# Minibinder design against a putative cytosolic protein from Idiomarinaceae

A lone arginine stands among the acidic and largely nonpolar residues of the site addressed here, a mostly helical surface on a putative cytosolic protein from Idiomarinaceae. The binder has 78 residues and meets the site with its first and third helices. All structures and binding outcomes below come from computation, and none has been measured.

Target sequence, possibly a single domain: MKKEAILADPASAYAKPSDVLKDQQLTDEEKIDVLERWEYDARELQVATEENMPGQDEDVLEDILKAKSQLQGDNGSDIEGDNKHGS

Starting binder: SELKEIEIEKLRILSLKQKLEKMFSKNPEIIKLIEETLKGLDSANIYEPGFDAKEFVERKARDFREAPEKIKEIRKAQ

Predicted starting complex, target first:
Amino acid sequence: MKKEAILADPASAYAKPSDVLKDQQLTDEEKIDVLERWEYDARELQVATEENMPGQDEDVLEDILKAKSQLQGDNGSDIEGDNKHGS
Amino acid sequence: SELKEIEIEKLRILSLKQKLEKMFSKNPEIIKLIEETLKGLDSANIYEPGFDAKEFVERKARDFREAPEKIKEIRKAQ
């Protein structure tokens, strides 16, 4: 139930994109799906407003991309400076 | 299921509609564009037998993808 609301409007479900990473009821695939839908929403709003307008979608885009990178980096990214994953 | 995915897509489009209408609430021309683009989406019963909900929602999504650029053009002309 809440999963549908999250996918429909991620920005209403989370205060910030990094909070998606903390949601233990979502799989990593679901987290990526949420972040990609949030990215799409933010990008569409940014086009309509053109720049950093009220709504702050450009700032959200940076946070979304960081969250996606953390999820995708966990699966064999070139980002190995944090903690090397031996599995 | 396929209908669940279509329902989610409808809800996503309506969520974006709401955000855009809130953002441009004082601009009747932009509101009119959004309402005309998504006409019938909110009232559509995607579970109605014989209704091609996938085609309907995908067509609305396609038309709505052009709305941000059209909004920008409206703002530019004002």

Each step makes one or more replacements in the parent sequence, meaning the best binder so far, and is judged against that parent.

Step 1. R75E reverses a charge in the binder's third helix, where Arg75 hydrogen-bonds to the backbone of target Ala48 and Thr49. The replacement is predicted to be harmful and is dropped. The variant cannot be placed reliably on the target. Glutamate cannot donate hydrogen bonds to backbone carbonyls, and it would bring negative charge near target Glu50, either of which could explain the loss.

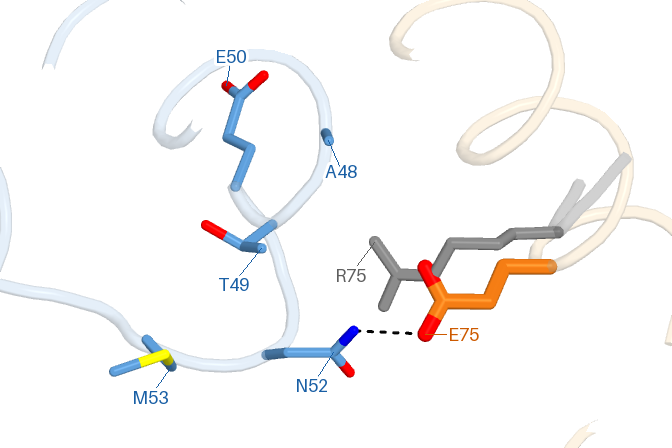
R75E beside target Ala48, Thr49 and Glu50, with the old side chain in gray, the new one in orange and target residues in blue. The close-ups each come from a single predicted structure, whose polar contacts are dashed; the text goes by what most predictions agree on, which may be fewer bonds.

Step 2. K72I puts a branched hydrocarbon in place of binder Lys72, which rests against target Glu50. The variant is inferior by the score, so lysine stays. Its binding position is uncertain. A flexible, positive side chain is probably a better neighbour for glutamate than isoleucine is.

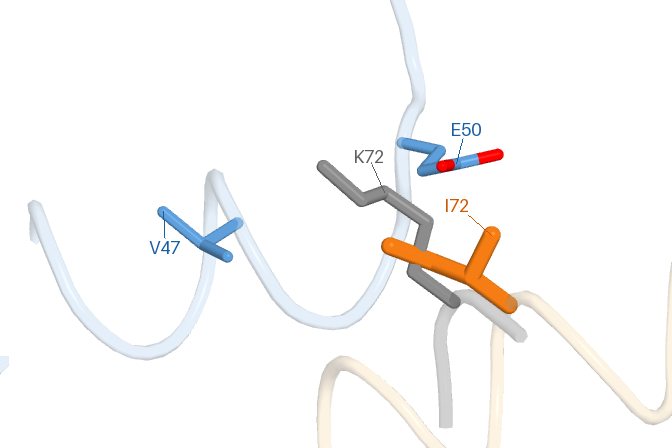
K72I with target Val47 and Glu50.

Step 3. P68L replaces binder Pro68, a third-helix residue touching target Glu44, Val47 and Ala48. The modelled interface improves, and Leu68 enters the parent sequence. Leucine lies against Glu44 and Val47 but gives up Ala48. It may fit the valine more snugly, and it restores a backbone hydrogen-bond donor that could steady the helix.

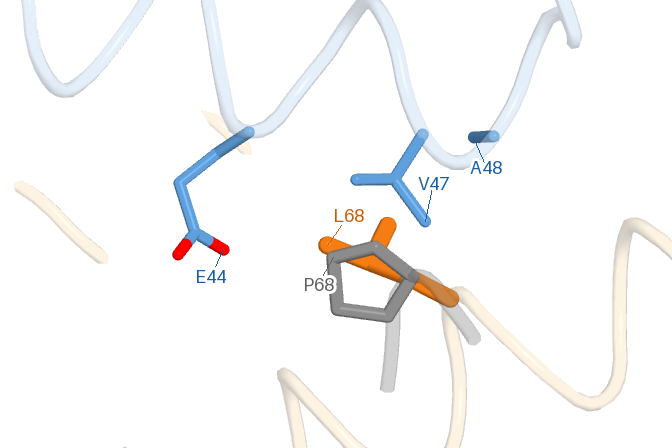
P68L with target Glu44, Val47 and Ala48.

Step 4. R12N, L14I and A44V are made together. Binder Arg12, in the first helix, forms a salt bridge with target Asp41 and touches Leu7, Ala8 and the like-charged Arg37. Binder Leu14 and the loop residue Ala44 have no lasting target contact. The set is expected to enhance affinity and is carried forward. Asn12 hydrogen-bonds to target Asp41 and the Ala8 backbone and touches Arg37, while Ile14 and Val44 stay off the interface. Relief of charge repulsion may contribute, but no single replacement can be credited.

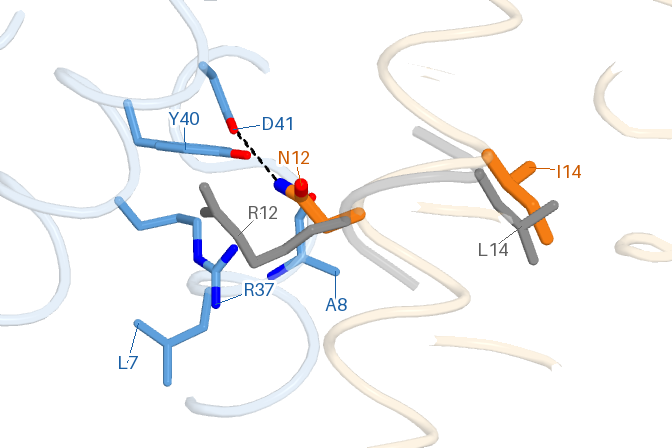
R12N and L14I, with target Ala8, Arg37 and Asp41.

Step 5. M23K adds a charge at binder Met23, a first-helix residue that only grazes target Leu45 and Thr49. It is predicted to weaken binding greatly and is discarded. No dependable arrangement of the complex emerges. Light as the methionine contact is, a charged group may be costly beside the target's leucine.

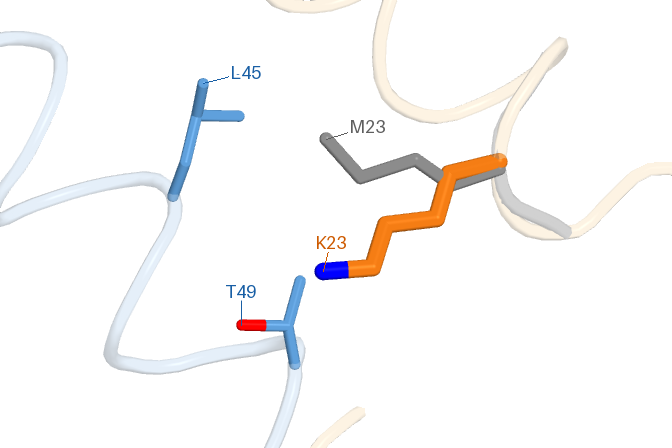
M23K with target Leu45 and Thr49.

Step 6. I8Y, N12Y and L16H place rings along the first helix. Binder Ile8 touches target Glu4 and Leu7, Asn12 bonds to target Asp41 and the Ala8 backbone, and Leu16 lies against target Asp41 and Leu45. The modelled interface deteriorates sharply, and the parent is kept. The variant finds no clear seat on the target. Crowding is plausible, although the blame cannot be divided among the replacements.

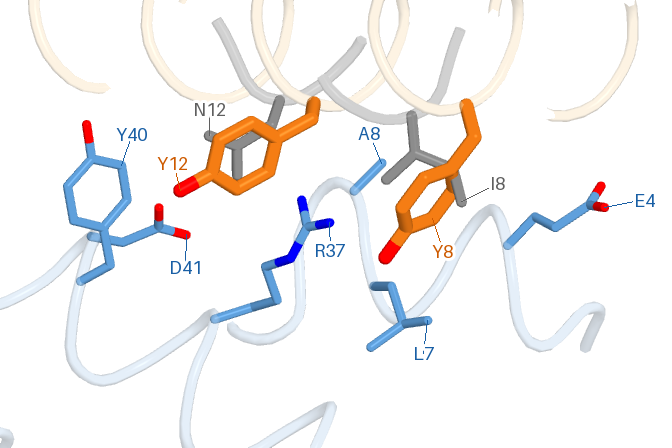
N12Y and I8Y with target Glu4, Leu7, Ala8, Arg37 and Asp41.

Step 7. N12Q, L16A and R65Q lengthen the binder amide that bonds to target Asp41, trim the leucine next to target Leu45, and neutralize a third-helix arginine that brushes target Glu44. Together they are predicted to be very harmful, and none is retained. The complex is too uncertain for its contacts to be read. Lost nonpolar packing, displaced hydrogen bonds and reduced positive charge are all possible causes.

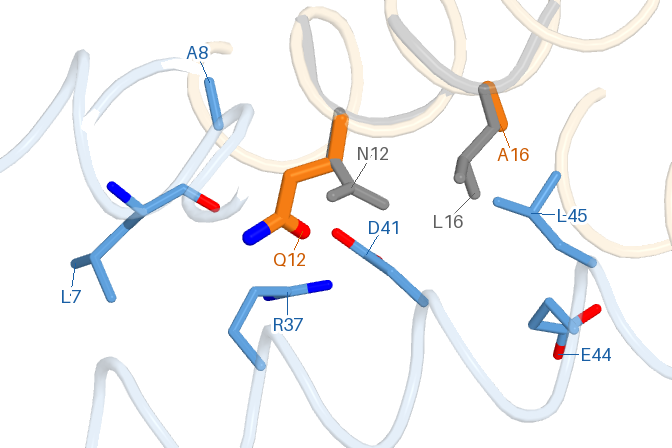
N12Q and L16A with target Ala8, Arg37, Asp41 and Leu45.

Step 8. L20Q makes a polar residue of binder Leu20, which sits against target Leu45 in the first helix. This is expected to reduce affinity, so leucine remains. The binder adopts a different pose, in which Gln20 still touches Leu45 and hydrogen-bonds to target Glu58. The new bond apparently does not compensate for giving up leucine-to-leucine packing.

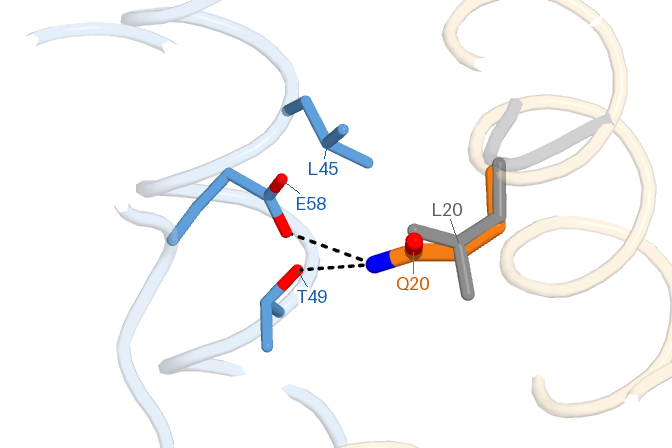
L20Q with target Leu45, Thr49 and Glu58, the old binder overlaid on the new pose.

Step 9. I8E substitutes an acid for binder Ile8, the neighbour of target Glu4 and Leu7. The variant is far inferior by the score and is set aside. Its placement is unresolved. Glutamate would probably repel Glu4 while offering Leu7 a poorer nonpolar surface.

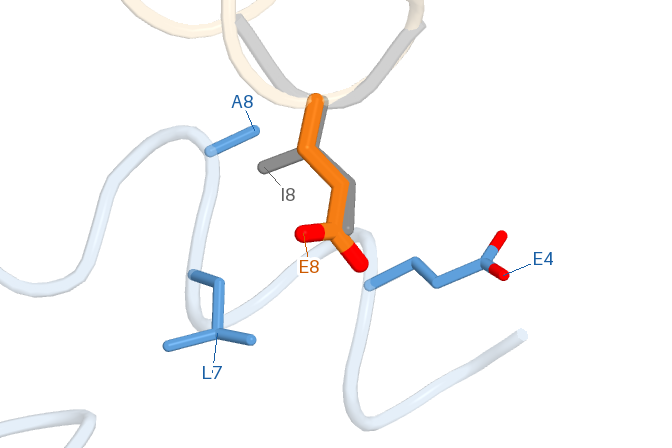
I8E with target Glu4, Leu7 and Ala8.

Step 10. N12A removes the amide through which binder Asn12 bonds to target Asp41 and the Ala8 backbone. Binding is predicted to weaken greatly, and the parent stands. The model settles on no trustworthy complex. As this replacement is made alone, it suggests that position 12 needs a side chain able to reach and bond with the target.

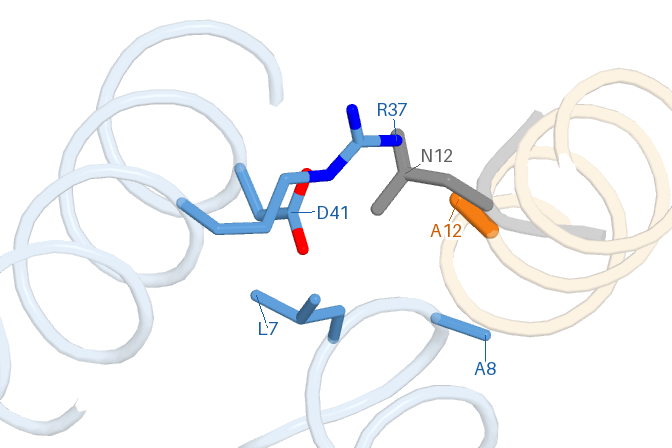
N12A with target Ala8, Arg37 and Asp41.

Step 11. S15A takes the hydroxyl from binder Ser15, which in this parent hydrogen-bonds to the backbone of target Ala8 and touches Asp9. The replacement is predicted to be helpful and is adopted. Ala15 keeps the Asp9 contact, while binder Asn12 loses touch with target Arg37 and binder Arg75 no longer leans on target Thr49. The contacts do not explain the gain, but alanine's stronger preference for helices might.

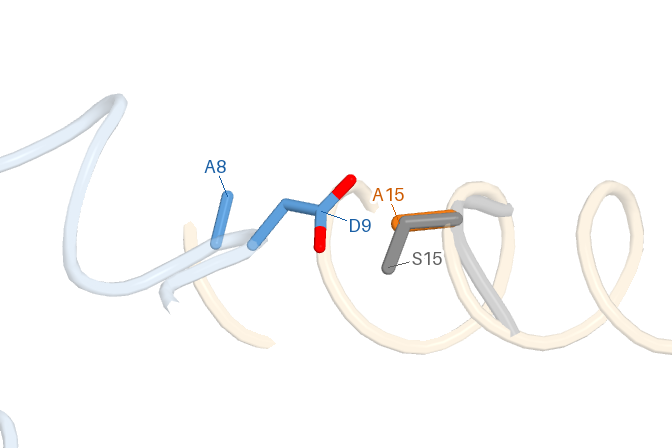
S15A with target Ala8 and Asp9.

Step 12. K17L replaces binder Lys17, a first-helix residue with no consistent target contact. The modelled interface deteriorates badly, so lysine is kept. Leu17 does not engage the target either, but contacts shift elsewhere. Binder Lys19 and Met23 meet target Leu45, and binder Phe64 meets target Glu44, while binder Leu68 and Ile71 leave target Glu44 and Ala48 respectively. The effect seems indirect, perhaps through the arrangement of the binder's helices or its net charge.

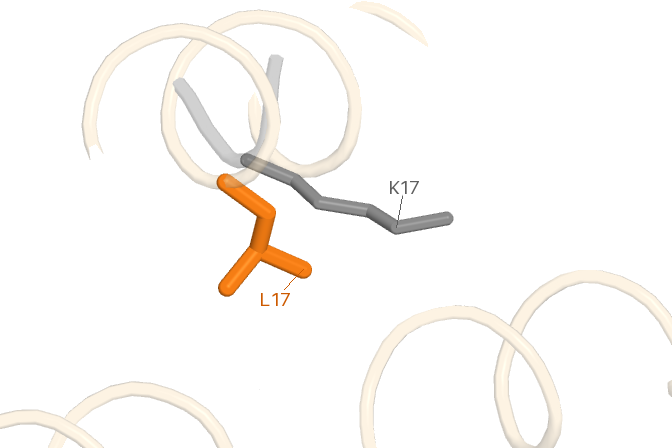
K17L, with no target residue near enough to be drawn.

Step 13. I8L swaps binder Ile8, still against target Glu4 and Leu7, for its isomer. The variant is inferior by the score and is not kept. Leu8 touches target Leu7, Ala8 and Arg37 but leaves Glu4, and binder Asn12 stops resting against Ala8. Shape appears to matter here as well as nonpolar character.

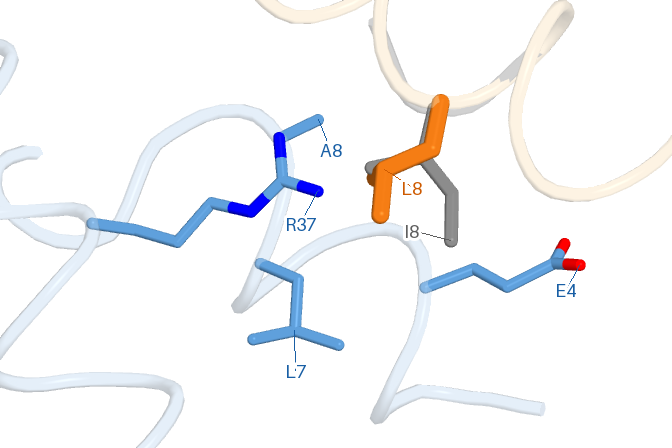
I8L with target Glu4, Leu7, Ala8 and Arg37.

Step 14. K19R keeps the charge of binder Lys19, the first-helix partner in a salt bridge with target Asp9. The replacement is predicted to be harmless but brings no gain, so the parent retains lysine. Arg19 preserves the bridge and also touches target Leu45. Either basic side chain seems to serve.

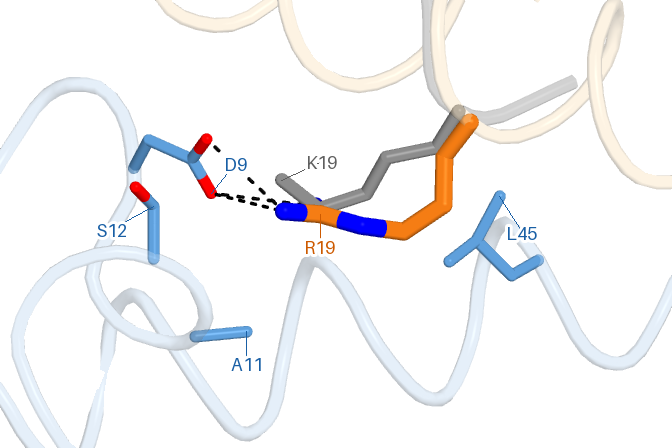
K19R with target Asp9 and Leu45.

Step 15. E9Q neutralizes binder Glu9, which in this parent forms a salt bridge from the first helix to target Arg37. Affinity is expected to fall steeply, and glutamate stays. The variant has no well-defined position on the target. Because glutamine is similar in size, the missing charge is the likely cause.

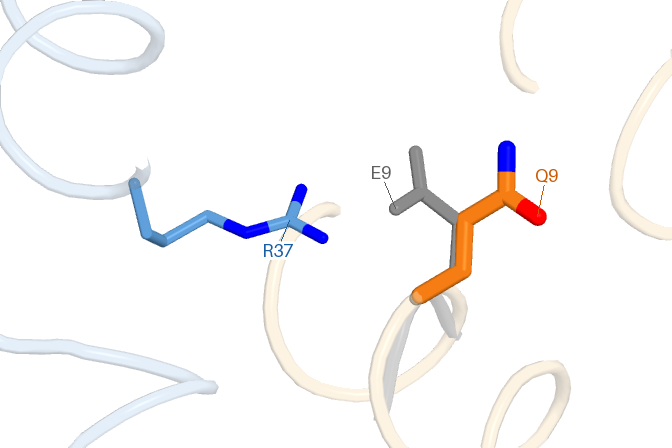
E9Q with target Arg37.

Step 16. L11Y enlarges binder Leu11, a first-helix residue lying against target Ala8. The replacement is predicted to be strongly harmful and is abandoned. How the variant would sit is unclear. Alanine leaves the target backbone close to the binder, so there may be too little room for a ring.

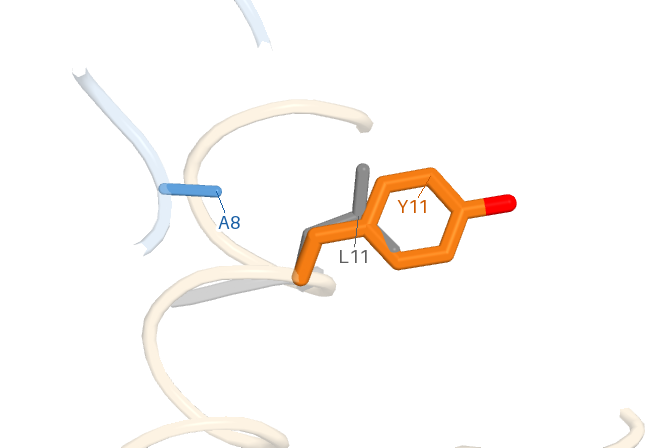
L11Y with target Ala8.

Step 17. L68H puts an imidazole where binder Leu68 meets target Glu44 and Val47. The variant is far inferior by the score, leaving leucine in place. No convincing complex is found. Proline and leucine both present hydrocarbon to Val47, and a flat, polar ring probably suits that surface less well.

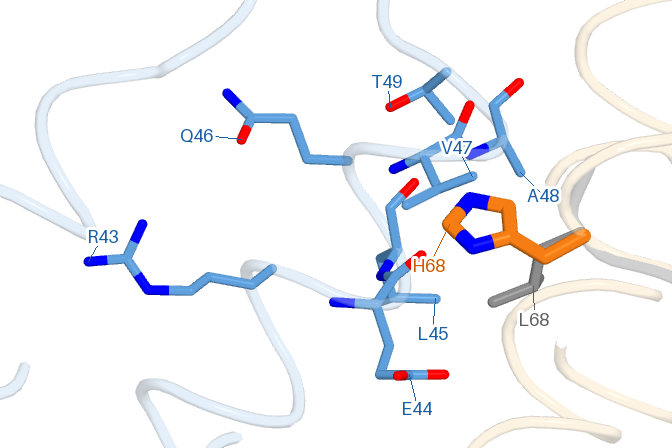
L68H with target Glu44, Val47 and Ala48.

Step 18. N12R returns the starting residue to binder position 12, where asparagine touches target Ala8 and bonds to its backbone and to Asp41. This is predicted to strengthen binding, and the variant becomes the parent sequence. Arg12 now lies along target Ala8, Tyr40 and Asp41 and forms salt bridges with Asp41 and Glu44. Binder Glu5 takes over from Glu9 as the partner of target Arg37, binder Ile8 reaches target Ala8, and binder Lys72 meets target Glu50. The arginine probably benefits from facing the acids without its earlier closeness to Arg37. Asparagine therefore need not have been the source of the gain in step 4.

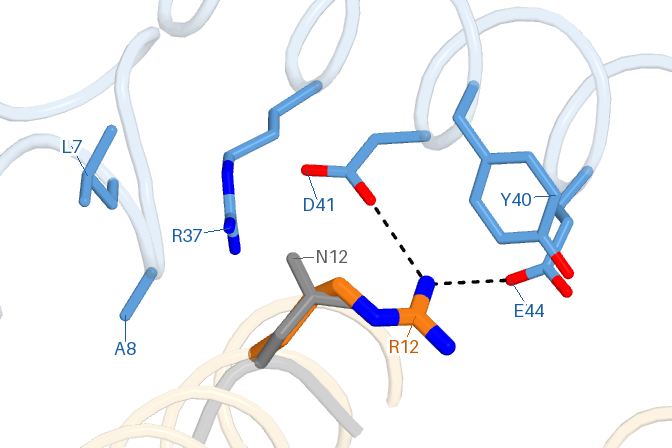
N12R with target Ala8, Arg37, Tyr40, Asp41 and Glu44.

Step 19. D63E, F64I and R75K all alter the third helix. Binder Asp63 has no regular target contact, Phe64 skims target Glu44, and Arg75 rests on target Thr49 while bonding to the Ala48 and Thr49 backbone. The modelled interface deteriorates greatly, and the set is rejected. Glu63 and Ile64 make no sustained contact, and Lys75 only brushes Ala48 and Thr49. Binder Arg12 trades its packing against target Tyr40 and Asp41 for bonds to the Leu7 and Arg37 backbone, Ile8 leaves target Ala8, and Glu9 regains target Arg37. Losing the Arg75 hydrogen bonds is a plausible cause, but that replacement is not isolated.

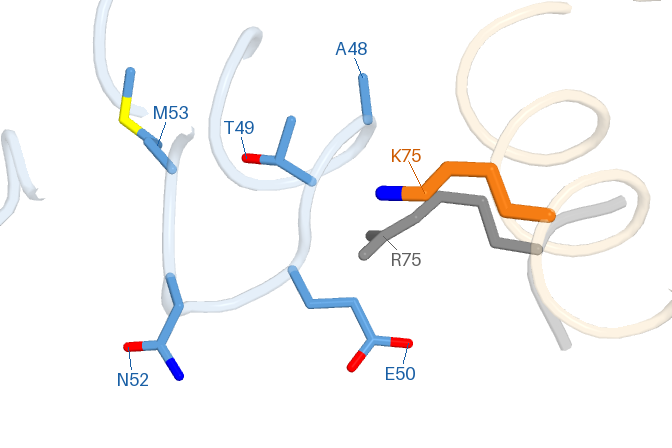
R75K with target Ala48, Thr49 and Glu50.

The best design overall is the one from step 18, carrying L14I, S15A, A44V and P68L relative to the start. It is far superior to the starting binder by the score, and its interface is predicted with confidence.

Final binder: SELKEIEIEKLRIIALKQKLEKMFSKNPEIIKLIEETLKGLDSVNIYEPGFDAKEFVERKARDFREALEKIKEIRKAQ

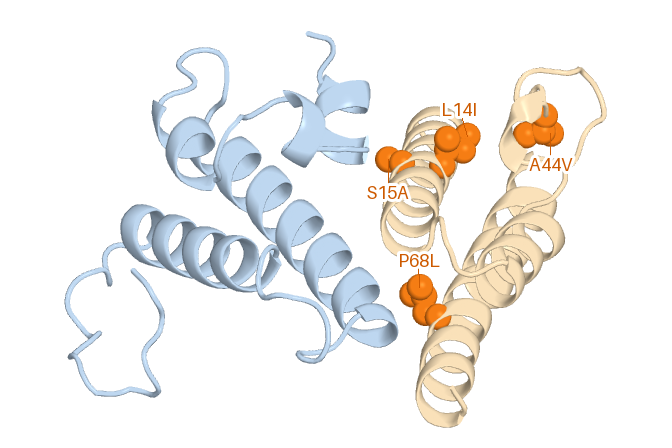
The final complex, with the target in pale blue, the binder in pale orange and side chains that differ from the start as orange spheres.

The predictions favor a binder that matches this target's charges locally. On the first helix, that means arginine at position 12 for target Asp41 and Glu44, lysine or arginine at 19 for target Asp9, and an acid at 5 or 9 within reach of target Arg37. Binder Lys4 also pairs with target Glu4, though it is untested. Around these, the models prefer aliphatic side chains: Ile8 and Leu11 against target Leu7 and Ala8, a small Ala15 by target Asp9, and Leu16, Leu20 and Met23 along target Leu45 and Thr49. On the third helix they favor Leu68 against target Val47, Lys72 by target Glu50, and Arg75 bonding to the backbone of target Ala48 and Thr49.

The predictions argue against rings at binder positions 11 and 68, acids at 8 and 75, polar or charged residues at 20 and 23, and alanine at 12. They also disfavor leucine in place of Lys17, even though that position makes no steady contact with the target.